Side-chain edits in an antibody Fv directed at a Lentzea universal stress protein

A surface that mixes exposed hydrophobic side chains with acidic and basic ones poses a chemical problem: a binder must cover the nonpolar groups without stranding the charges away from water. The site considered here, on a nucleotide-binding universal stress protein of the UspA family from Lentzea, presented such a mixture across strands, helices and loops. All structures and binding outcomes below came from prediction, and none was measured.

Target sequence: MSDNELRPIVVGVDGSAAGAAAFRWAAAEARRWGCSLDAISVWHMDYGVMTNPRAVASGLDPASMEAENRSVLEAATADAEDADVRRILIEGDAKKLLVEMSRDARMLVVGNRGRGTVSELLLGSVSAYCVHHATCPVVVVKTP

Starting Fv: VH: EVTLKESGPALVKPTQTLTLTCTFSGFSRSFNNVMLGWIRQPPGKALEWLANIIIPYYKRYNPSLKNRLTISKDTSKNQVVLTMTNMDPVDTATYYCARILFKSFDVWGQGTMVTVSS VL: DIQMTQSPSSLSASVGDRVTITCLASEDIYGSLAWYQQKPGKAPKLLIYAAGFLQSGVPSRFSGSGSGTDYTLTISSLQPEDFATYYCQQFWDFTLTFGGGTKVEIK

Modelled complex:
């Protein structure tokens, strides 16, 4: 029980309104627990498509893509200066990584939708995967 | 500016455990996702990857060495630690710590030579 | 485990020559390939990441190309300071493999 009080809260952040609501909820919860908050943004790139020099001129190079995703993470987490927030930007599969990184977490917090999720679905594909596969408590934060 | 420095013993006896420390500086306080790896190079031979880590539960090992390797990260000290058990003379090498960005080692430490002999 | 076959193992060339070094992966690595230069007694230095992107501060005479399993490093006009050993490295599926190295000697 006492070691569970030191475990972080993990929140998935993707620049969507639901992701932002999830972050704000998780930050308040982390403050209540006195634990750290791991804000995780996951992005994906197929480097094979990027080997063409003309892709660099179109802004599809790895450095430009990483910088864009970093900016999104910074903006989405800007309102939590008094929380102990650790901002983590990782390239990979968002579903797999969020589940893996939450294994030892106090809880995993996700929005009910992410970027690109159609509005008629109850849960986005990442959130649905996390609910089914995470081994810690999962909190789904809904937007109106 | 990111810099890395390896530290550890220059001489290790066979069967002993090697402990190497990589100290990272220039880290941004806004991000805790510095991915670091260890690479070794025997004298006159090719580079060999050993392990990488970003957080305690996201780490990978060279499959041929995984039973001998443990990697850990202490963010409060800006350090990554590698242990390698059951050292043998064939493990004599220069050991490098490096940062991983875009699936590449973009910043390297200067390396530390470790000799394994009686 | 993905194997990287690097060729040639060594070559000699004159200043001004165009030099080509190749790496073949045992399976598709989807452009997750880097090239390094290492001078004697020094740590390796990243030249090319993601198969074709030039690292900051690296001279434009270096270029990388390829896709699938076949990748090349090209030095368009060899300079005296390019005497070094060159390595390729793949990073697909979170494990890494280096090529065996190519030693470039200046005549």
């Amino acid at each position: 029980m006492s070691d569970n009080e030191l475990r972080p809260i993990v929140v998935g952040v993707d620049g969507s309104a639901a992701g932002a609501a999830a972050f704000r909820w998780a930050a308040a919860e982390a403050r209540r627990w006195g634990c750290s908050l791991d804000a995780i943004s996951v992005w994906h790139m197929d480097y094979g498509v990027m080997t063409n020099p003309r892709a660099v001129a179109s802004g599809l190079d790895p450095a430009s893509m990483e910088a864009e995703n970093r900016s999104v993470l910074e903006a989405a987490t800007a309102d939590a200066e008094d929380a102990d927030v650790r901002r983590i930007l990782i390239e990979g599969d968002a579903k797999k990584l969020l589940v893996e990184m939450s294994r030892d977490a106090r809880m995993l917090v996700v929005g009910n939708r992410g970027r690109g999720t159609v509005s008629e679905l109850l849960l986005g594909s990442v959130s649905a995967y996390c609910v089914h596969h995470a081994t810690c408590p999962v909190v789904v934060v809904k937007t109106p | 500016e990111v810099t890395l420095k390896e530290s550890g013993p220059a001489l290790v006896k066979p069967t002993q455990t090697l402990t190497l420390t990589c100290t990272f500086s220039g880290f941004s306080r806004s991000f805790n996702n510095v991915m670091l790896g260890w690479i070794r190079q025997p004298p006159g031979k090719a580079l060999e990857w050993l392990a990488n880590i970003i957080i305690p539960y996201y780490k990978r090992y060279n499959p041929s060495l995984k039973n001998r390797l443990t990697i850990s990260k202490d963010t409060s000290k800006n350090q990554v630690v590698l242990t390698m058990t059951n050292m043998d003379p064939v493990d004599t090498a220069t050991y490098y710590c490096a940062r991983i960005l875009f699936k590449s080692f973009d910043v390297w430490g200067q390396g530390t030579m470790v000799t394994v002999s009686s | 485990d993905i194997q990287m076959t690097q060729s040639p193992s060594s070559l000699s060339a004159s200043v001004g020559d165009r030099v080509t070094i190749t790496c073949l992966a045992s399976e598709d690595i989807y452009g997750s390939l880097a090239w390094y230069q290492q001078k004697p007694g020094k740590a390796p230095k990243l030249l090319i990441y993601a198969a074709g992107f030039l690292q900051s501060g690296v001279p434009s005479r270096f270029s990388g190309s390829g896709s699938g399993t076949d990748y090349t490093l090209t030095i368009s006009s060899l300079q005296p300071e390019d005497f070094a050993t060159y390595y390729c490295q793949q990073f697909w599926d979170f494990t890494l493999t280096f090529g065996g190295g190519t030693k470039v000697e200046i005549k």

Binder residues are marked VH or VL and numbered sequentially along each chain, not by an antibody scheme. Each variant was compared with the parent sequence, meaning the best design at that point.

The first variant carried VH Ser30Leu in CDR-H1, where serine had only grazed target Arg87. Given this edit, the model expected essentially unaltered binding, and the parent sequence stayed. Leucine found no lasting partner, which probably explained the indifference, although VL Tyr30 gained a backbone hydrogen bond with target Tyr47.

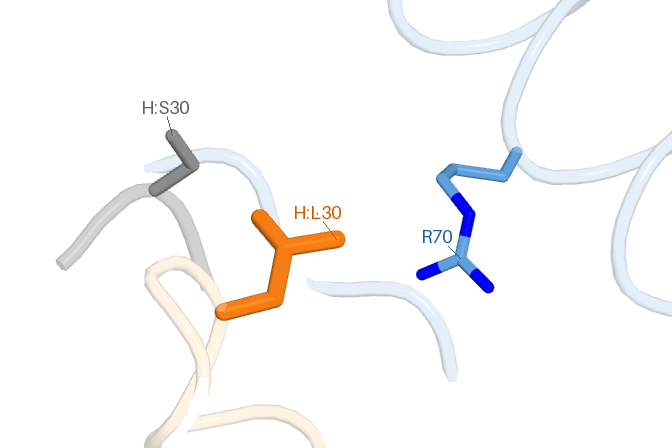
VH Ser30Leu near target Arg70, with the old binder overlaid on the new pose, the old side chain gray, the new one orange and the target blue. These views use one predicted model apiece and draw its polar contacts as dashes; the text follows the consensus of the predictions, so the two can differ.

The next variant paired VH Ile54Leu and Tyr57Arg in CDR-H2, where the old residues had rested on target Ile90 and Met101, respectively. The pair could be thought of as a predicted upgrade to binding, and both edits were carried forward. VH Leu54 stayed on target Ile90. VH Arg57 lay against target Pro8 and Met101, hydrogen-bonded to the latter's backbone and formed a salt bridge with target Asp38, though it approached the like charge of target Arg86. Elsewhere, VH Arg29 paired with target Glu66, and VH Tyr58 reached target Ile90. This comparison did not separate the two edits.

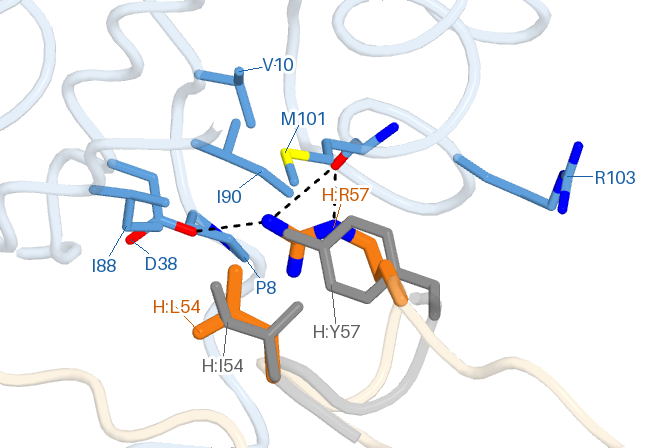
VH Tyr57Arg and Ile54Leu, with target residues including Pro8, Asp38, Ile90 and Met101.

VH Arg29Ser and Ser30Glu in CDR-H1 were combined with VL Ala50Asp in CDR-L2. The arginine had paired with target Glu66 while lying near target Arg70, the serine had lacked a regular partner, and the alanine had touched target Tyr47. These edits left the Fv a far weaker predicted binder and were dropped. No reliable pose emerged. Losing a salt bridge or pressing a carboxylate against an aromatic ring could each have contributed.

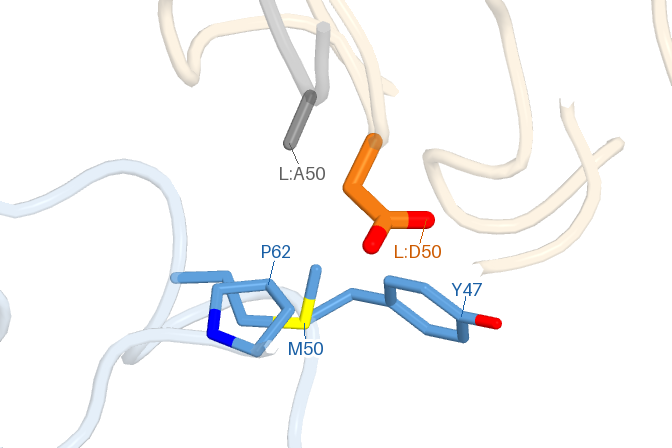
VL Ala50Asp with target Tyr47, Met50 and Pro62.

VH Arg60Val replaced a CDR-H2 arginine that had formed a salt bridge with target Glu100. Swapping in valine was predicted to leave an equally good binder, so the parent sequence was retained. Valine made no persistent contact, but VL Phe94 met target Glu100 and VH Arg57 moved clear of target Arg86, while VL Tyr30 lost its backbone bond to target Gly48. The salt bridge appeared either dispensable or offset by these adjustments.

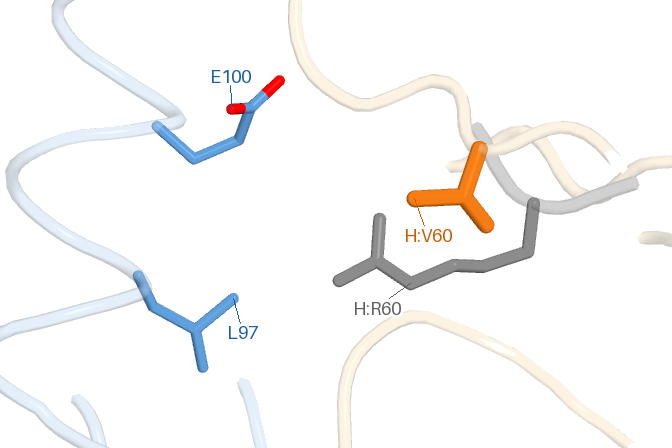
VH Arg60Val with target Leu97 and Glu100.

Another variant combined VH Asn32Met, Leu54Thr and Phe102Tyr. The asparagine had no stable contact in this parent sequence, the leucine had touched target Ile90, and the CDR-H3 phenylalanine had covered target Pro62, Ala63 and Glu66. The computed verdict on this target was probable impairment, and the edits were set aside. VH Tyr102 kept the same partners and VH Met32 found none, whereas VH Thr54 lost target Ile90. The smaller, more polar threonine was a plausible cause, though it was not tested alone.

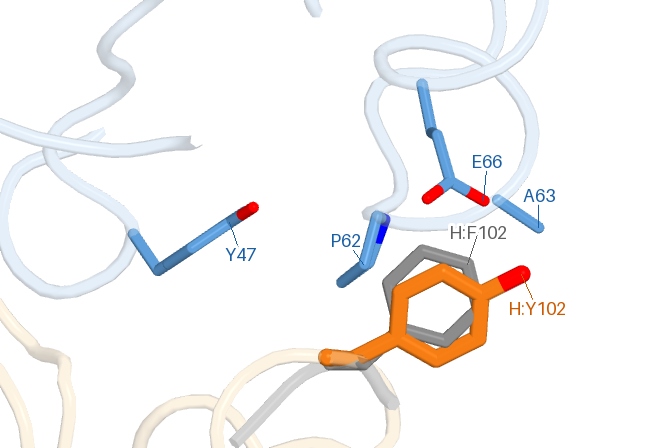
VH Phe102Tyr with target Tyr47, Pro62, Ala63 and Glu66.

VH Tyr58Glu in CDR-H2 came with the framework edit VL Tyr49Phe. The VH tyrosine had lain across target Ile90, Leu97 and Met101, and the VL tyrosine against target Pro62. Predicted affinity after these edits was sharply reduced, and neither was kept. The Fv could not be placed with confidence. Putting a carboxylate on a hydrophobic patch near target Glu100 seemed a likelier cause than removing a hydroxyl from VL.

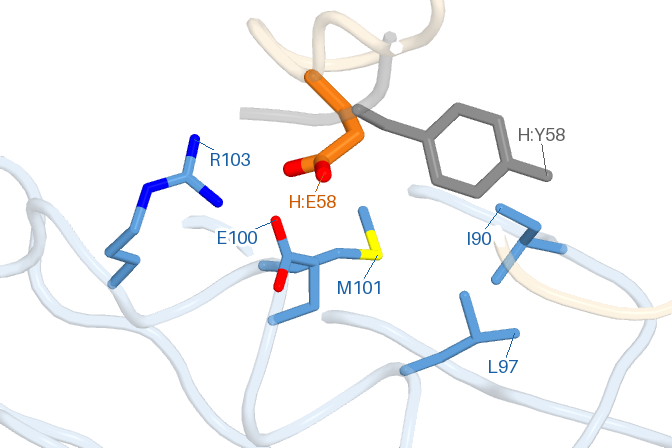
VH Tyr58Glu with target Ile90, Leu97, Glu100, Met101 and Arg103.

VH Ile55Tyr, VH Tyr58Met and VL Tyr49Trp changed the same two tyrosines along with an isoleucine that had contacted target Ile88 and Met101. Given these edits, the model expected greatly diminished binding, and the parent sequence stood. The pose was too uncertain for contacts to be assigned. Larger rings may have crowded the interface, or methionine may have substituted poorly for a flat aromatic face.

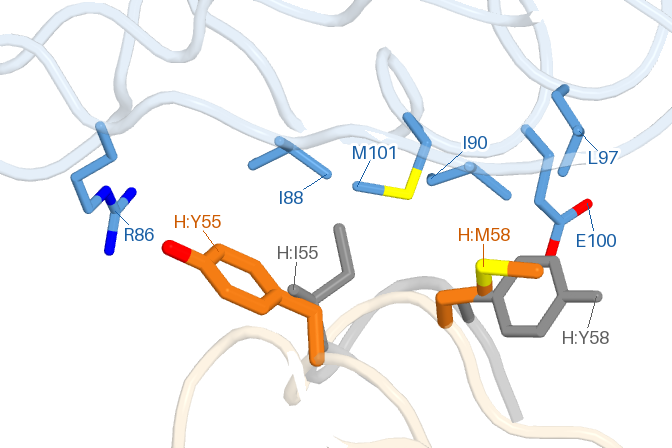
VH Tyr58Met and Ile55Tyr, with target residues including Ile88, Ile90, Leu97 and Met101.

VH Arg57Ala shortened the side chain that had touched target Pro8 and Met101, paired with target Asp38 and sat near target Arg86. The edit was best read as an upgrade to modelled binding, and it entered the parent sequence. Alanine retained only the contact with target Met101. Arginine's salt bridge may not have repaid the costs of nearby positive charge and of immobilizing and desolvating a long side chain.

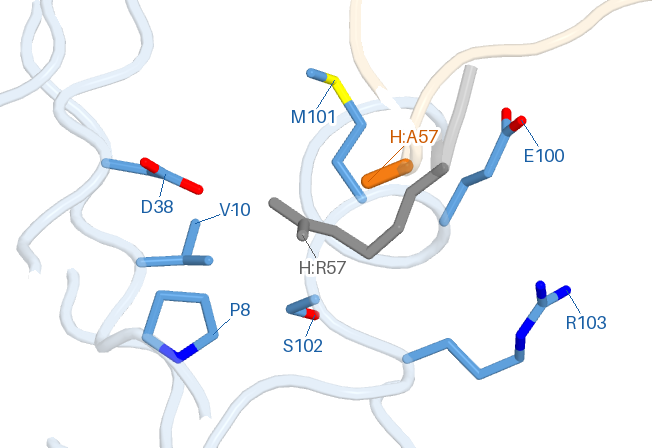
VH Arg57Ala, with target residues including Pro8, Asp38, Met101 and Arg103.

VH Ser30Leu and Asn33Asp in CDR-H1 were then combined with VL Tyr30Ser in CDR-L1. The serine had been unengaged, and the asparagine had hydrogen-bonded to the target backbone at Arg87 and Leu89. The tyrosine had touched target Asp46 and made backbone bonds with target Tyr47 and Gly48. The set left the Fv a stronger predicted binder, and all three edits were carried forward.

VH Asp33 formed a salt bridge with target Arg70, touched target Ile88 and kept the bond to target Leu89. VH Leu30 met target Glu74 and Arg87, bonding to the latter through its own backbone, and VH Phe31 settled against target Arg70, Leu73 and Arg87. VL Ser30 preserved the bond with target Gly48, while VH Arg29 lost its salt bridge. A better-seated CDR-H1 was a reasonable explanation, but no single edit could be credited, and the leucine alone had earlier been neutral.

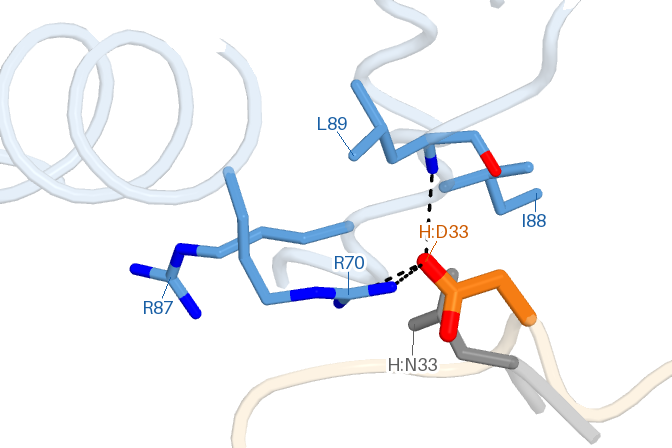
VH Asn33Asp with target Arg70, Arg87, Ile88 and Leu89.

VH Leu54Ile restored the starting residue where leucine had contacted target Ile90. Swapping it in was expected to leave an equally good binder, and leucine was retained. Isoleucine touched the same residue, suggesting that either aliphatic shape served and that the earlier paired gain owed more to replacing VH Tyr57.

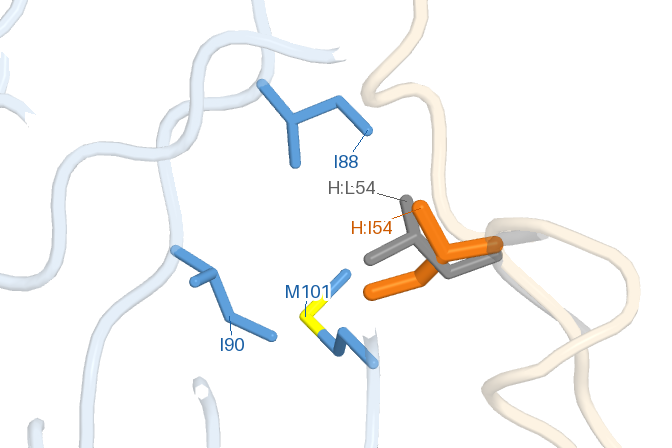
VH Leu54Ile with target Ile88, Ile90 and Met101.

VL Phe94Glu altered a CDR-L3 residue with no sustained target contact. The prediction on this target was a probable wash, and the edit was not adopted. Glutamate was likewise unengaged, so the position probably lay too far out for its chemistry to matter.

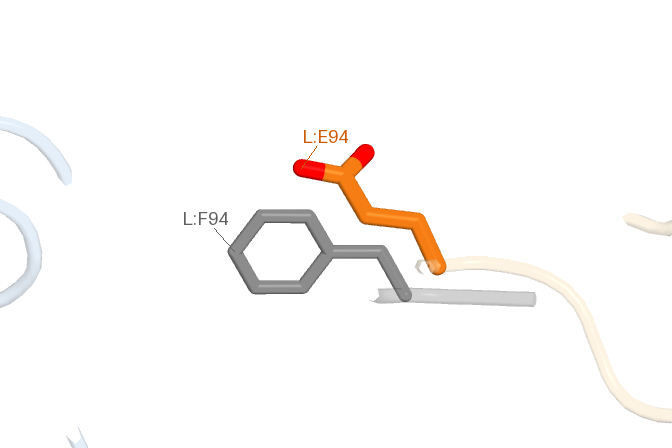
VL Phe94Glu, with no target residue near enough to be drawn.

VH Asn32Trp replaced a residue that now lay against target Arg86 and shared a backbone hydrogen bond with target Arg87. Computed affinity after the edit was about unchanged, and asparagine stayed. Tryptophan preserved both interactions, consistent with a position that contributed mainly through its backbone.

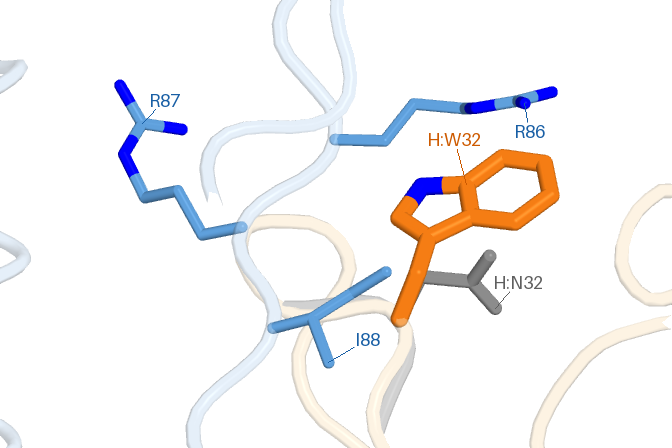
VH Asn32Trp with target Arg86, Arg87 and Ile88.

VH Asp33Leu and Arg60Gln were tried with VL Gly52Lys in CDR-L2. The aspartate had engaged target Arg70, Ile88 and Leu89, the arginine had paired with target Glu100, and the glycine had no consistent contact. Given these edits, the model expected severely diminished binding, and they were discarded. No dependable pose was obtained. Because VH position 60 had tolerated valine, suspicion fell on the loss of aspartate's polar bonds, although replacing the glycine could also have strained its loop.

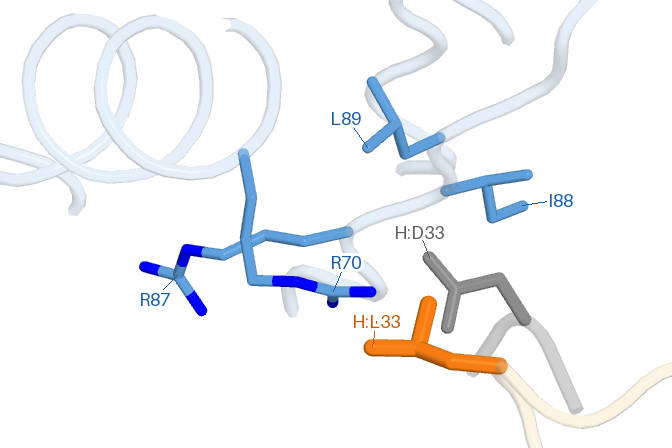
VH Asp33Leu with target Arg70, Arg87, Ile88 and Leu89.

VH Phe31Tyr added a hydroxyl to the ring that had nestled among target Arg70, Leu73 and Arg87. This counted as a predicted downgrade to binding, so phenylalanine remained. Tyrosine held no stable contact, and neighboring VH Leu30 and Asn32 lost their backbone hydrogen bonds to target Arg87. The hydroxyl probably lacked room or a polar partner and displaced this stretch of the loop.

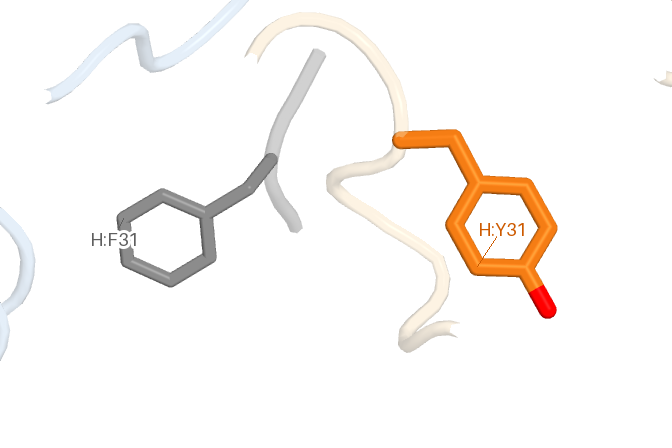
VH Phe31Tyr, with the old binder overlaid on the new pose and no target residue near enough to be drawn.

VH Leu54His and VL Tyr49Ile changed residues that had rested on target Ile90 and Pro62, respectively. Together they left the Fv a far weaker binder in the model and were not kept. Both new residues retained those partners, and histidine also reached target Met101. VL gained contacts with target Tyr47 and Met50, while VH Lys103 left target Tyr47 and VH Leu30 lost its bond to target Arg87. These contacts did not readily explain so large a decline; burial of a polar imidazole or loss of the VL ring may have mattered.

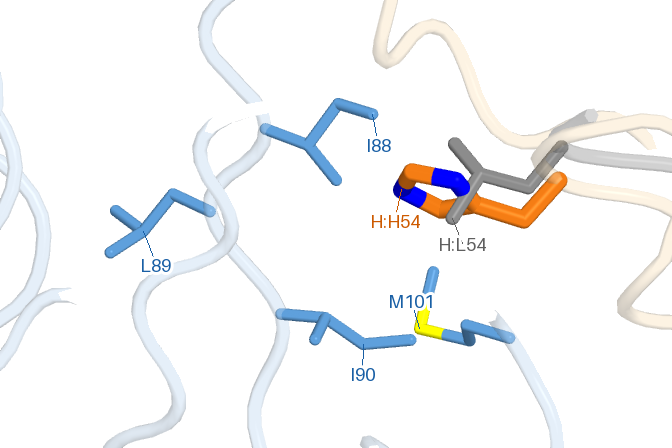
VH Leu54His with target Ile88, Leu89, Ile90 and Met101.

VL Ser30Leu and Ser32Ile in CDR-L1 were combined with VL Phe53Ile in CDR-L2. The first serine had shared a backbone bond with target Gly48, the second had brushed target Tyr47, and the phenylalanine had covered target Met50, Val56, Asp61 and Pro62. Swapping in all three was predicted to leave a comparable binder, and the parent sequence was retained. VL Leu30 lost the bond and only skimmed target Tyr47, VL Ile32 leaned on that tyrosine, and VL Ile53 kept target Met50 and Pro62. Gains and losses may have cancelled.

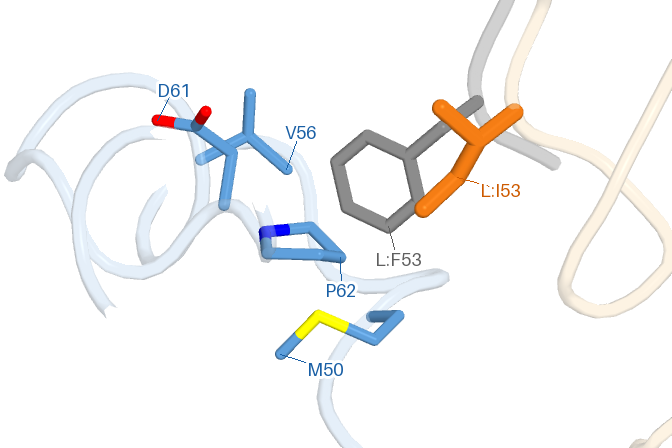
VL Phe53Ile with target Met50, Val56, Asp61 and Pro62.

The best design overall carried VH Ser30Leu, Asn33Asp, Ile54Leu and Tyr57Ala, together with VL Tyr30Ser. It was predicted to bind far better than the starting Fv, with a confidently modelled interface.

Its sequence: VH: EVTLKESGPALVKPTQTLTLTCTFSGFSRLFNDVMLGWIRQPPGKALEWLANILIPAYKRYNPSLKNRLTISKDTSKNQVVLTMTNMDPVDTATYYCARILFKSFDVWGQGTMVTVSS VL: DIQMTQSPSSLSASVGDRVTITCLASEDISGSLAWYQQKPGKAPKLLIYAAGFLQSGVPSRFSGSGSGTDYTLTISSLQPEDFATYYCQQFWDFTLTFGGGTKVEIK

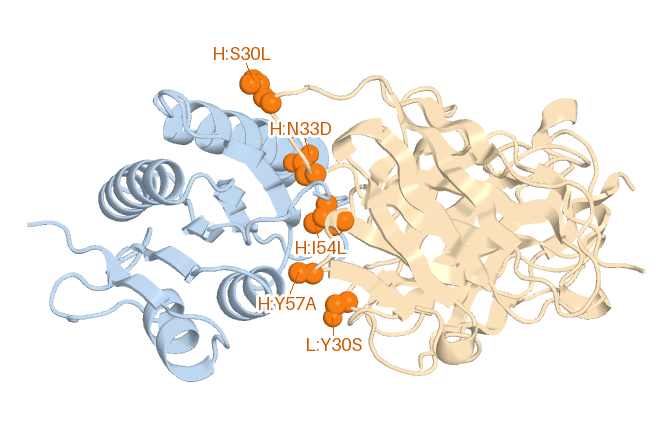
The whole final complex, with the target pale blue, the binder pale orange and side chains that differ from the start as orange spheres.

Taken together, the predictions favored a CDR-H1 hydrogen-bonded along the target strand from Arg87 to Leu89, with phenylalanine at VH 31 and, on evidence from combined edits, aspartate at VH 33 facing target Arg70. Over the target's hydrophobic patch of Ile90, Leu97 and Met101, they favored leucine or isoleucine at VH 54 and a small residue at VH 57, with VH Ile55 and Tyr58 retained. The remaining interface placed the aromatic rings of VH Phe102, VL Tyr49 and VL Phe53 around target Pro62, VL Ala50 against target Tyr47, and the positive charge of VH Lys103 beside target Glu91. VH 32, VH 60 and VL 94 each tolerated a very different side chain.

The clearest single change to avoid was a hydroxyl on VH Phe31. The predictions also disfavored combinations that put polar residues at VH 54, removed VH Asp33 or Tyr58, replaced VL Tyr49 or introduced an acid at VL 50, although none of those edits was assessed alone.